A tryptophan on a helix, with a tyrosine and an aspartate nearby, is the landmark of this site. The target is a bacterial winged helix-turn-helix domain-containing protein, and the binder is an antibody Fv.

Target sequence: MQERIGYTAGNIWDYLSQNGEATSNRLKTALKENDKAISLALGWLARENKIEFVKEGRSQLIRLKT

Starting Fv: VH: EVQLVESGGGLVQPKGSLKLSCATSGFTFSDFIMHWVRQAPGKDLEWVARIFKKSVDYATYYAASVKDRITISRDDSQSMLYLEMNSLRSEDTAMYYCVRNSAKGQGQALQFWGQGTTLTVSS VL: EIQMTQTTSSLSASLGDRVTISCRASQDIGYNVNWYQQQPDGAVKLLIYYADNLHSGVPSRFSGSGSGTDYSLTITNLEQEDIATYFCQQKGGFTYTFGGGTKLEIK

The predicted pose of the binder on its target:
Amino acid sequence: MQERIGYTAGNIWDYLSQNGEATSNRLKTALKENDKAISLALGWLARENKIEFVKEGRSQLIRLKT
Amino acid sequence: EVQLVESGGGLVQPKGSLKLSCATSGFTFSDFIMHWVRQAPGKDLEWVARIFKKSVDYATYYAASVKDRITISRDDSQSMLYLEMNSLRSEDTAMYYCVRNSAKGQGQALQFWGQGTTLTVSS
Amino acid sequence: EIQMTQTTSSLSASLGDRVTISCRASQDIGYNVNWYQQQPDGAVKLLIYYADNLHSGVPSRFSGSGSGTDYSLTITNLEQEDIATYFCQQKGGFTYTFGGGTKLEIK
Repeated sequence: MQERIGYTAGNIWDYLSQNGEATSNRLKTALKENDKAISLALGWLARENKIEFVKEGRSQLIRLKT
Repeated sequence: EVQLVESGGGLVQPKGSLKLSCATSGFTFSDFIMHWVRQAPGKDLEWVARIFKKSVDYATYYAASVKDRITISRDDSQSMLYLEMNSLRSEDTAMYYCVRNSAKGQGQALQFWGQGTTLTVSS
Repeated sequence: EIQMTQTTSSLSASLGDRVTISCRASQDIGYNVNWYQQQPDGAVKLLIYYADNLHSGVPSRFSGSGSGTDYSLTITNLEQEDIATYFCQQKGGFTYTFGGGTKLEIK
């Protein structure tokens, strides 16, 4: 389980580093992952202090910490 | 036209050091993640390292087989990629390719490859 | 580290044939597989990304499929220029790994 979560976390990190900020729905579509996999991986990255969540209107954007 | 030209290969003794260079042109170098990939004679391709863009503080990642012995770096002002290798071993003998990542929005793939430069570690 | 296995190291086929090259991942990696062609002179180019997306400029006779742990590259209507070694590659996590390659020869 941890290996799979870390794998998806790396893919999210790569996507954000290449493409800029995104919603979780965009990450699901771009990475071809389900909600559970994305949420667990976002939790991993957040605990590692690698991402932040930014609210824009009713949407939540995920972006890399500088 | 995208061009990636590796140089700096040659014959070195075990435990020696070498710095490979990759001169790039035909694209905005600072916009791309860059990689090194190697191939020992008659063997598989092996991803070695990657370096990210300035926006993520030039983050780097390495294959476990080379961690702590190599350093990937870049000079965006000169459009140059580098690979510094120390404590060389016979298994480091390979053709080394400079590789540009795909553009944003096109997935993560090793899109453009140079011609390679050969490193031989004498036995 | 994720292992990528191409059990067929070499393959012979005739012009006009359809061939399928297989690749297996040591764990579920979803669609995180790319395919590359290495020419006999050593030149490498991207064919397929994300398991089934054809890279720009690659002939439509190339296609990719699979998910989970089992992946395939299919080439139809083989041409002389298709003499090459084909590599799968997992592109996830923080490190990348290649399969051992499948050398295709035209007989």

Structures and outcomes alike are computed, not measured, with each mutation's effect inferred from a modelled interface. H: and L: mark the heavy and light chains, each numbered sequentially, and unprefixed residues are the target's. Each trial starts from the running best, which changes only where stated.

## Trial 1: CDR-L1 and CDR-L3

In L:Y31D + L:G93T, the original tyrosine rests against Lys32 and the glycine's backbone hydrogen-bonds to Asn11. When the pair is introduced, predicted binding is greatly weakened. No reliable pose emerges, so the lost ring and the added bulk cannot be judged separately.

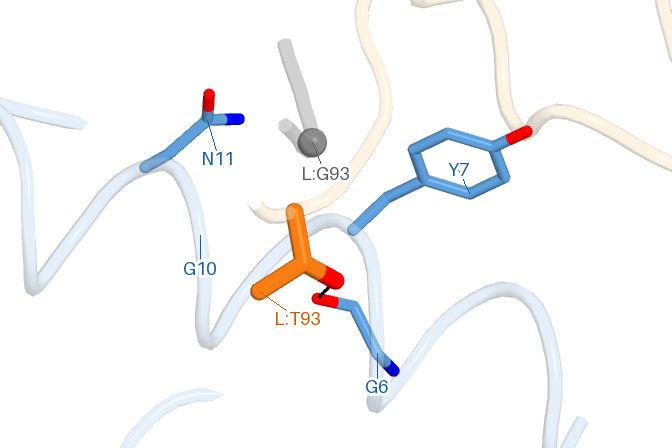
L:G93T near Tyr7, Gly10 and Asn11, with the old side chain gray, the new one orange and target residues blue. Only one of the repeated predictions is pictured each time, with dashes for its possible hydrogen bonds; the discussion ignores those that don't recur across predictions.

## Trial 2: CDR-H3

H:Q108M replaces a glutamine that touches Asp14 and hydrogen-bonds to its backbone. Introducing it leaves predicted affinity about the same. Methionine keeps the packing without the bond, while the H:Gly107 backbone gains a bond to Gln18, which may compensate.

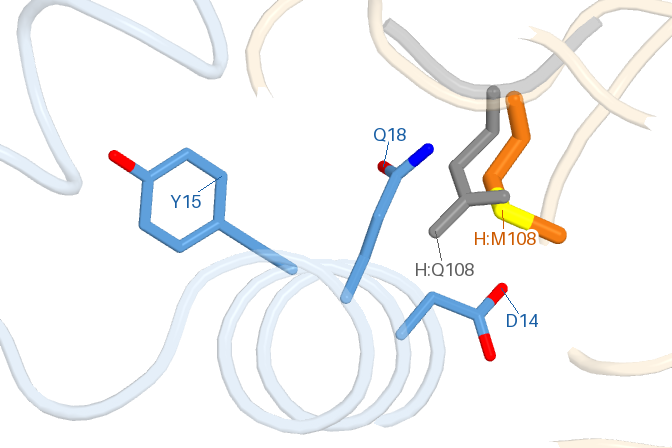
H:Q108M with Asp14, Tyr15 and Gln18.

## Trial 3: CDR-L2

L:Y50F removes the hydroxyl from a tyrosine that contacts Leu31 and hydrogen-bonds to the Ala30 backbone. The variant is predicted to bind more strongly and becomes the running best. Phenylalanine lies against both Leu31 and Lys32, suggesting that nonpolar contact is worth more here than the bond.

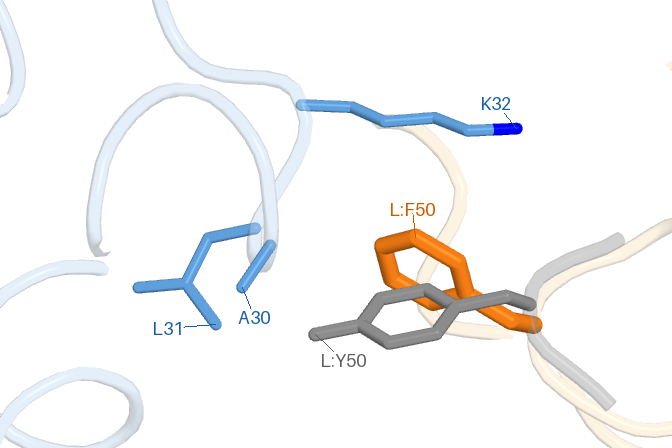
L:Y50F with Ala30, Leu31 and Lys32.

## Trial 4: CDR-L2

L:F50S takes that ring away from Leu31 and Lys32. The predicted effect is detrimental. The serine's backbone bonds to Lys32, and L:Asp52 forms a salt bridge with that lysine, but these apparently cannot replace the ring's packing.

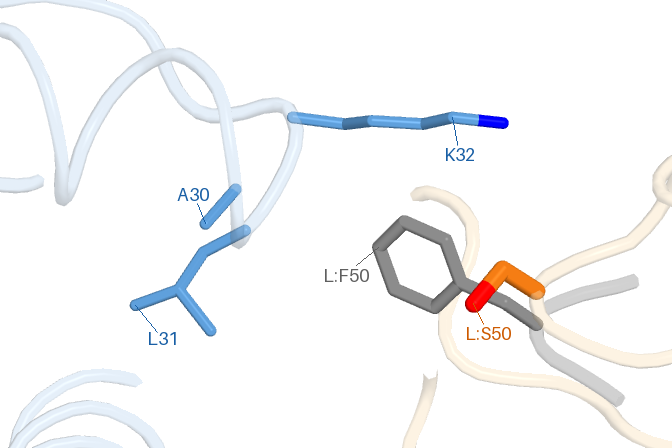
L:F50S with Ala30, Leu31 and Lys32.

## Trial 5: CDR-H3 and CDR-L2

H:K104S + L:F50D changes a lysine lying against Asn19 and the ring on Leu31 and Lys32. With both introduced, modelled binding is much weaker. The complex has no dependable pose. Losing the ring probably contributes, as with serine, though neither mutation is isolated.

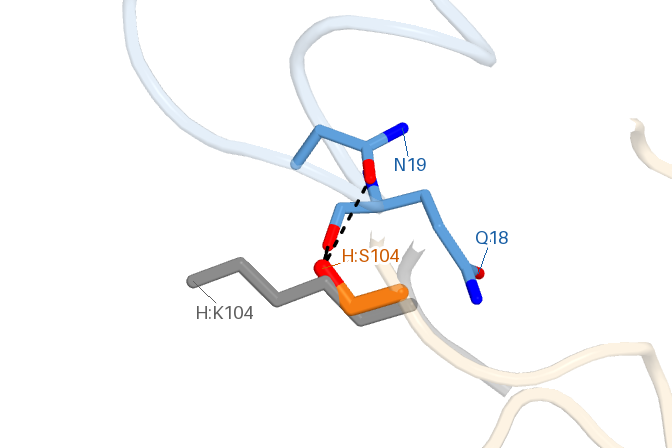
H:K104S with Gln18 and Asn19.

## Trial 6: CDR-H2

H:V56Y enlarges a valine nestled against Trp13 and Ser17. Introducing it sharply lowers predicted affinity. The Fv can no longer be placed with confidence, plausibly because the ring needs more room than this spot offers.

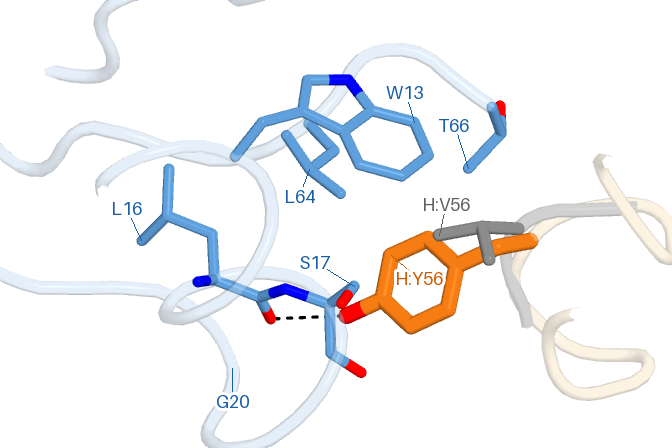
H:V56Y with Trp13, Ser17 and neighboring target residues.

## Trial 7: CDR-L3

L:G92Y + L:F94R replaces a glycine that grazes Tyr7 and Asn11 and a phenylalanine on Gly10 and Trp13. The variant is predicted to bind far more strongly, and both mutations are carried forward.

L:Tyr92 packs against Tyr7 and bonds through its backbone to Asn11. L:Arg94 lies on Gly10, hydrogen-bonds to its backbone and forms a salt bridge with Asp14. L:Ile29, L:Asn32 and L:Gln90 release Tyr7, while the L:Phe50 backbone gains a bond to Lys32. Aromatic packing and charge pairing both suit this helix face, but their shares of the gain are unknown.

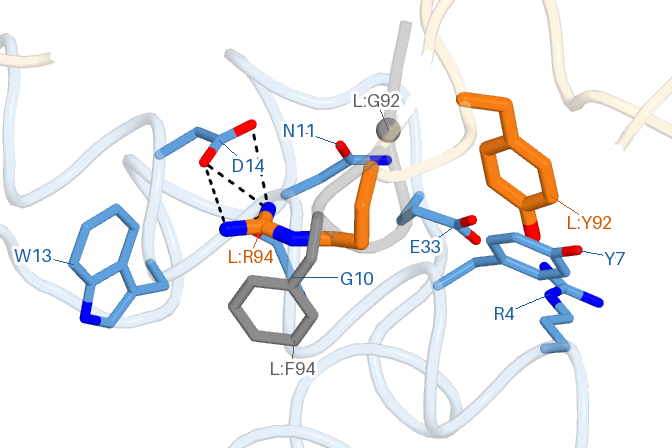
L:G92Y + L:F94R with Tyr7, Gly10, Asn11, Trp13 and Asp14.

## Trial 8: CDR-H2 and CDR-L2

H:R50E + L:F50Y reverses a charge paired with Asp14 and restores the hydroxyl to the ring on Leu31 and Lys32. The predicted effect is strongly detrimental. Tyrosine bonds to the backbones of both residues, but glutamate finds no stable partner and L:Arg94 leaves Gly10. Repulsion from Asp14 is a likely contributor, despite a new salt bridge from L:Lys91.

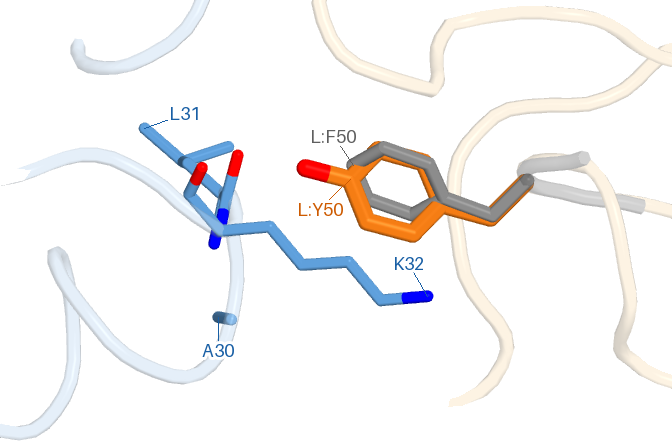
L:F50Y with Ala30, Leu31 and Lys32.

## Trial 9: CDR-L1 and CDR-L3

L:N32Y + L:R94Y alters an asparagine that brushes Asn11 and the arginine engaging Gly10 and Asp14. When they are introduced, predicted binding falls steeply. L:Tyr32 contacts Asn11 and Leu31, while L:Tyr94 turns to Tyr7 and the Gly6 backbone. L:Lys91 reaches Asp14, yet the new contacts may not repay the loss of arginine.

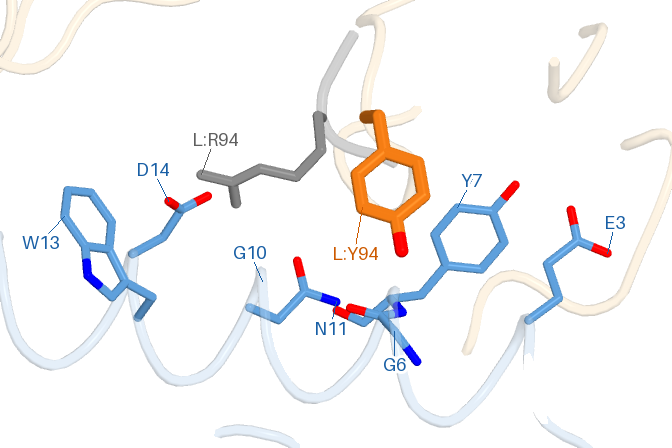
L:R94Y with Gly6, Tyr7, Gly10 and Asp14.

## Trial 10: CDR-H2

H:V56I adds one carbon to the valine on Trp13 and Ser17. Introducing it greatly lowers predicted affinity. Isoleucine keeps Trp13 but loses Ser17, and L:Arg94 loses its bond to Gly10. Taken with the tyrosine result, this suggests a fit so close that extra bulk shifts the interface.

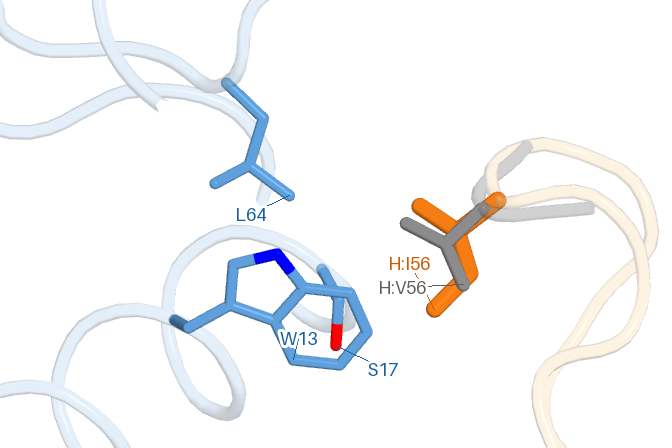
H:V56I with Trp13, Ser17 and Leu64.

## Trial 11: CDR-L2 and CDR-L3

L:F50Y + L:R94K changes the ring on Leu31 and Lys32 and the arginine on Gly10 and Asp14. The variant is expected to bind far less strongly than the running best. Tyrosine regains the Ala30 bond, but lysine makes no lasting contact. Charge alone seems unable to replace arginine's branched hydrogen-bonding tip, although tyrosine was already the less favored ring.

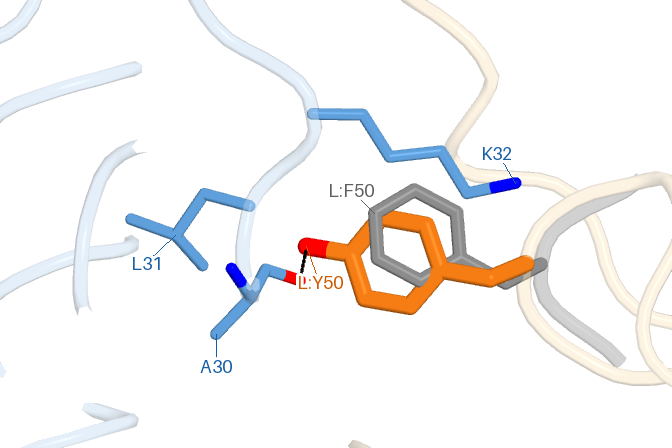
L:F50Y with Ala30, Leu31 and Lys32.

## Trial 12: CDR-H2 and CDR-L2

H:F52I + L:F50V replaces two rings, the first on Trp13 and Asp14 and the second on Leu31 and Lys32. The computed effect is severely detrimental. No convincing pose results. Branched aliphatic side chains may cover these surfaces poorly, but either mutation could be responsible.

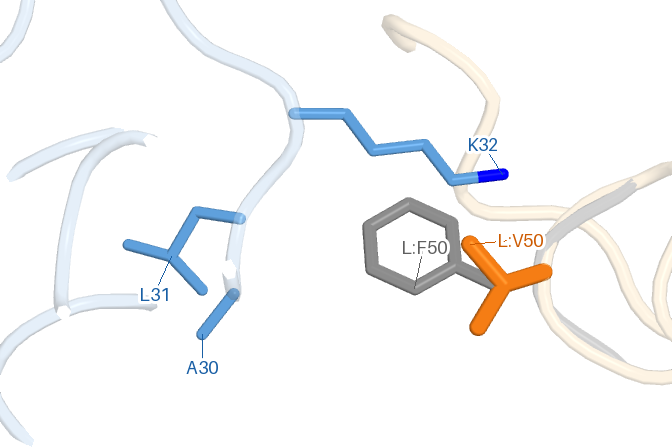
L:F50V laid onto the earlier design's pose, with Ala30, Leu31 and Lys32.

## Trial 13: CDR-L3

L:G93M adds a side chain to a glycine that now only skims Tyr7. When it is introduced, predicted binding is greatly weakened. Methionine contacts Tyr7, but the bonds from L:Arg94 to Gly10 and H:Gly107 to Gln18 disappear. Glycine may permit a loop shape that positions the neighboring arginine.

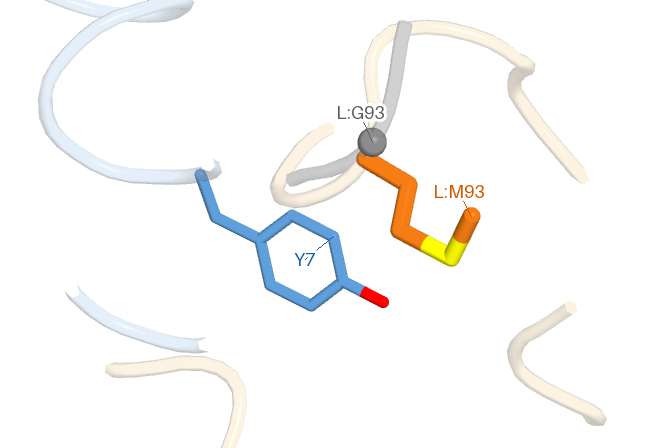
L:G93M with Tyr7.

## Trial 14: CDR-L2 and CDR-L3

L:D52G + L:G93N removes an aspartate paired with Lys32 and replaces the same glycine beside Tyr7. Introducing both sharply lowers predicted affinity. The salt bridge goes, asparagine touches Tyr7, and the two bonds lost with methionine vanish again. This fits a need for glycine, though the missing charge may also matter.

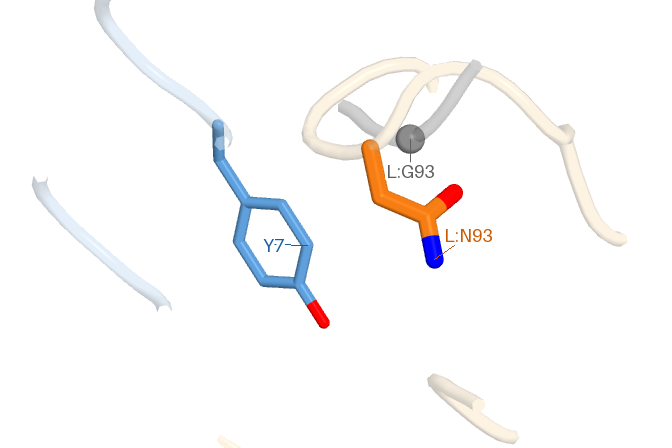
L:G93N with Tyr7.

## Trial 15: CDR-H2 and CDR-H3

H:F52L + H:S102G changes the ring on Trp13 and Asp14 and a serine whose backbone bonds to Gln18. The variant is predicted to bind much less strongly. Leucine retains only Trp13, and glycine scarcely reaches Gln18. CDR-H3 loses its backbone bonds to Gln18 and Asn19, perhaps through added flexibility, and new CDR-H1 contacts with Gln18 apparently fall short.

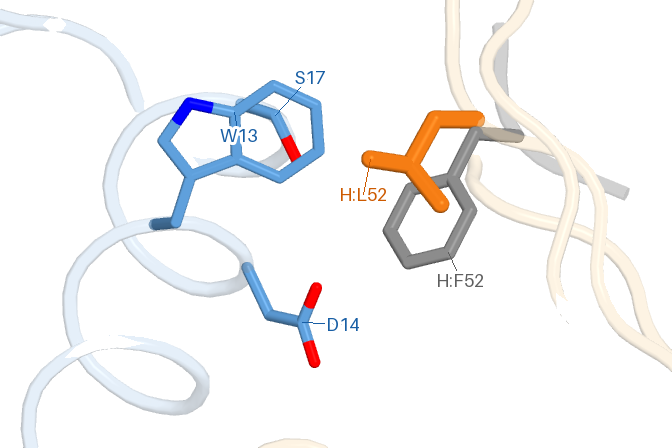
H:F52L with Trp13, Asp14 and Ser17.

## Trial 16: CDR-H3 and CDR-L3

H:Q108N + L:R94M shortens a glutamine now bonded to Gln18 and replaces the arginine on Gly10 and Asp14. The predicted effect is detrimental. Asparagine bonds to Asp14 and Gln18, and methionine rests on Gly10 and Trp13. The lost arginine salt bridge and weakened CDR-H3 backbone bonding probably outweigh the gains, which include a bridge from L:Asp28 to Arg4.

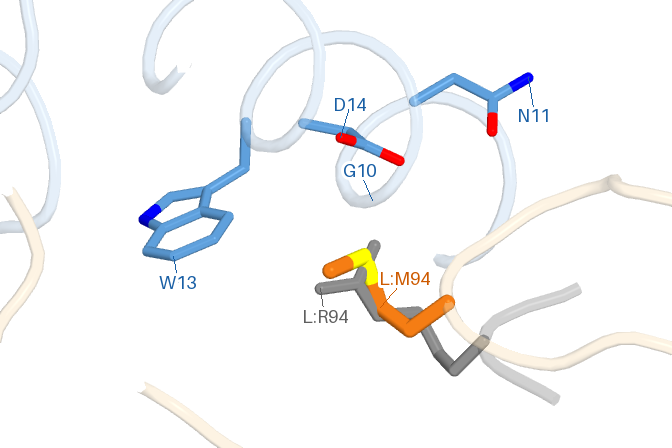
L:R94M with Gly10, Asn11, Trp13 and Asp14.

## Trial 17: CDR-H2

H:K53M + H:S55N changes a lysine in marginal contact with Ser17 and Gln18 and a serine just reaching Ser17. When they are introduced, predicted binding improves, and both are kept. Methionine packs against Gln18, and asparagine hydrogen-bonds to the Ser17 backbone. H:Ile33 and H:Lys104 also settle on Gln18, while CDR-H3 gives up some backbone bonding. Either mutation may help by making a glancing contact close.

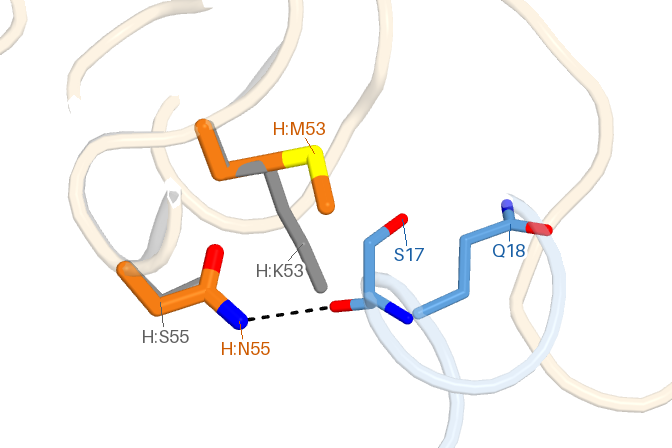
H:K53M + H:S55N with Ser17 and Gln18.

## The resulting design

The best design overall carries H:K53M + H:S55N + L:Y50F + L:G92Y + L:F94R. Its interface is confidently modelled, and it is predicted to bind far more strongly than the starting Fv.

Final Fv: VH: EVQLVESGGGLVQPKGSLKLSCATSGFTFSDFIMHWVRQAPGKDLEWVARIFMKNVDYATYYAASVKDRITISRDDSQSMLYLEMNSLRSEDTAMYYCVRNSAKGQGQALQFWGQGTTLTVSS VL: EIQMTQTTSSLSASLGDRVTISCRASQDIGYNVNWYQQQPDGAVKLLIYFADNLHSGVPSRFSGSGSGTDYSLTITNLEQEDIATYFCQQKYGRTYTFGGGTKLEIK

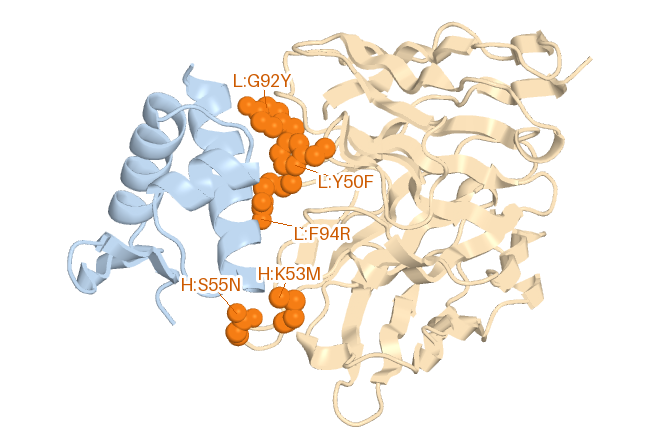
The final complex, with the target pale blue, the binder pale orange and side chains that differ from the start as orange spheres.

## What the target asks of a binder

Along the helix from Tyr7 to Gln18, the predictions favor an aromatic L:Tyr92 against Tyr7, arginines at H:50 and L:94 around Asp14, and H:Phe52 with the compact H:Val56 against Trp13. At the helix's end, they favor H:Met53 on Gln18 together with H:Asn55 on the Ser17 backbone, alongside CDR-H3 backbone bonds to Gln18 and Asn19. At Leu31 and Lys32, they favor the plain ring of L:Phe50, with L:Tyr31 and the acidic L:Asp52 flanking the lysine.

The clearest things to avoid, each tested alone, are a larger residue at H:56, a bulky replacement for L:Gly93 and a small polar residue at L:50. Paired mutations also argue, less directly, against replacing either arginine or H:Phe52. Throughout, the predictions favor a new contact only when the rest of the interface can accommodate it.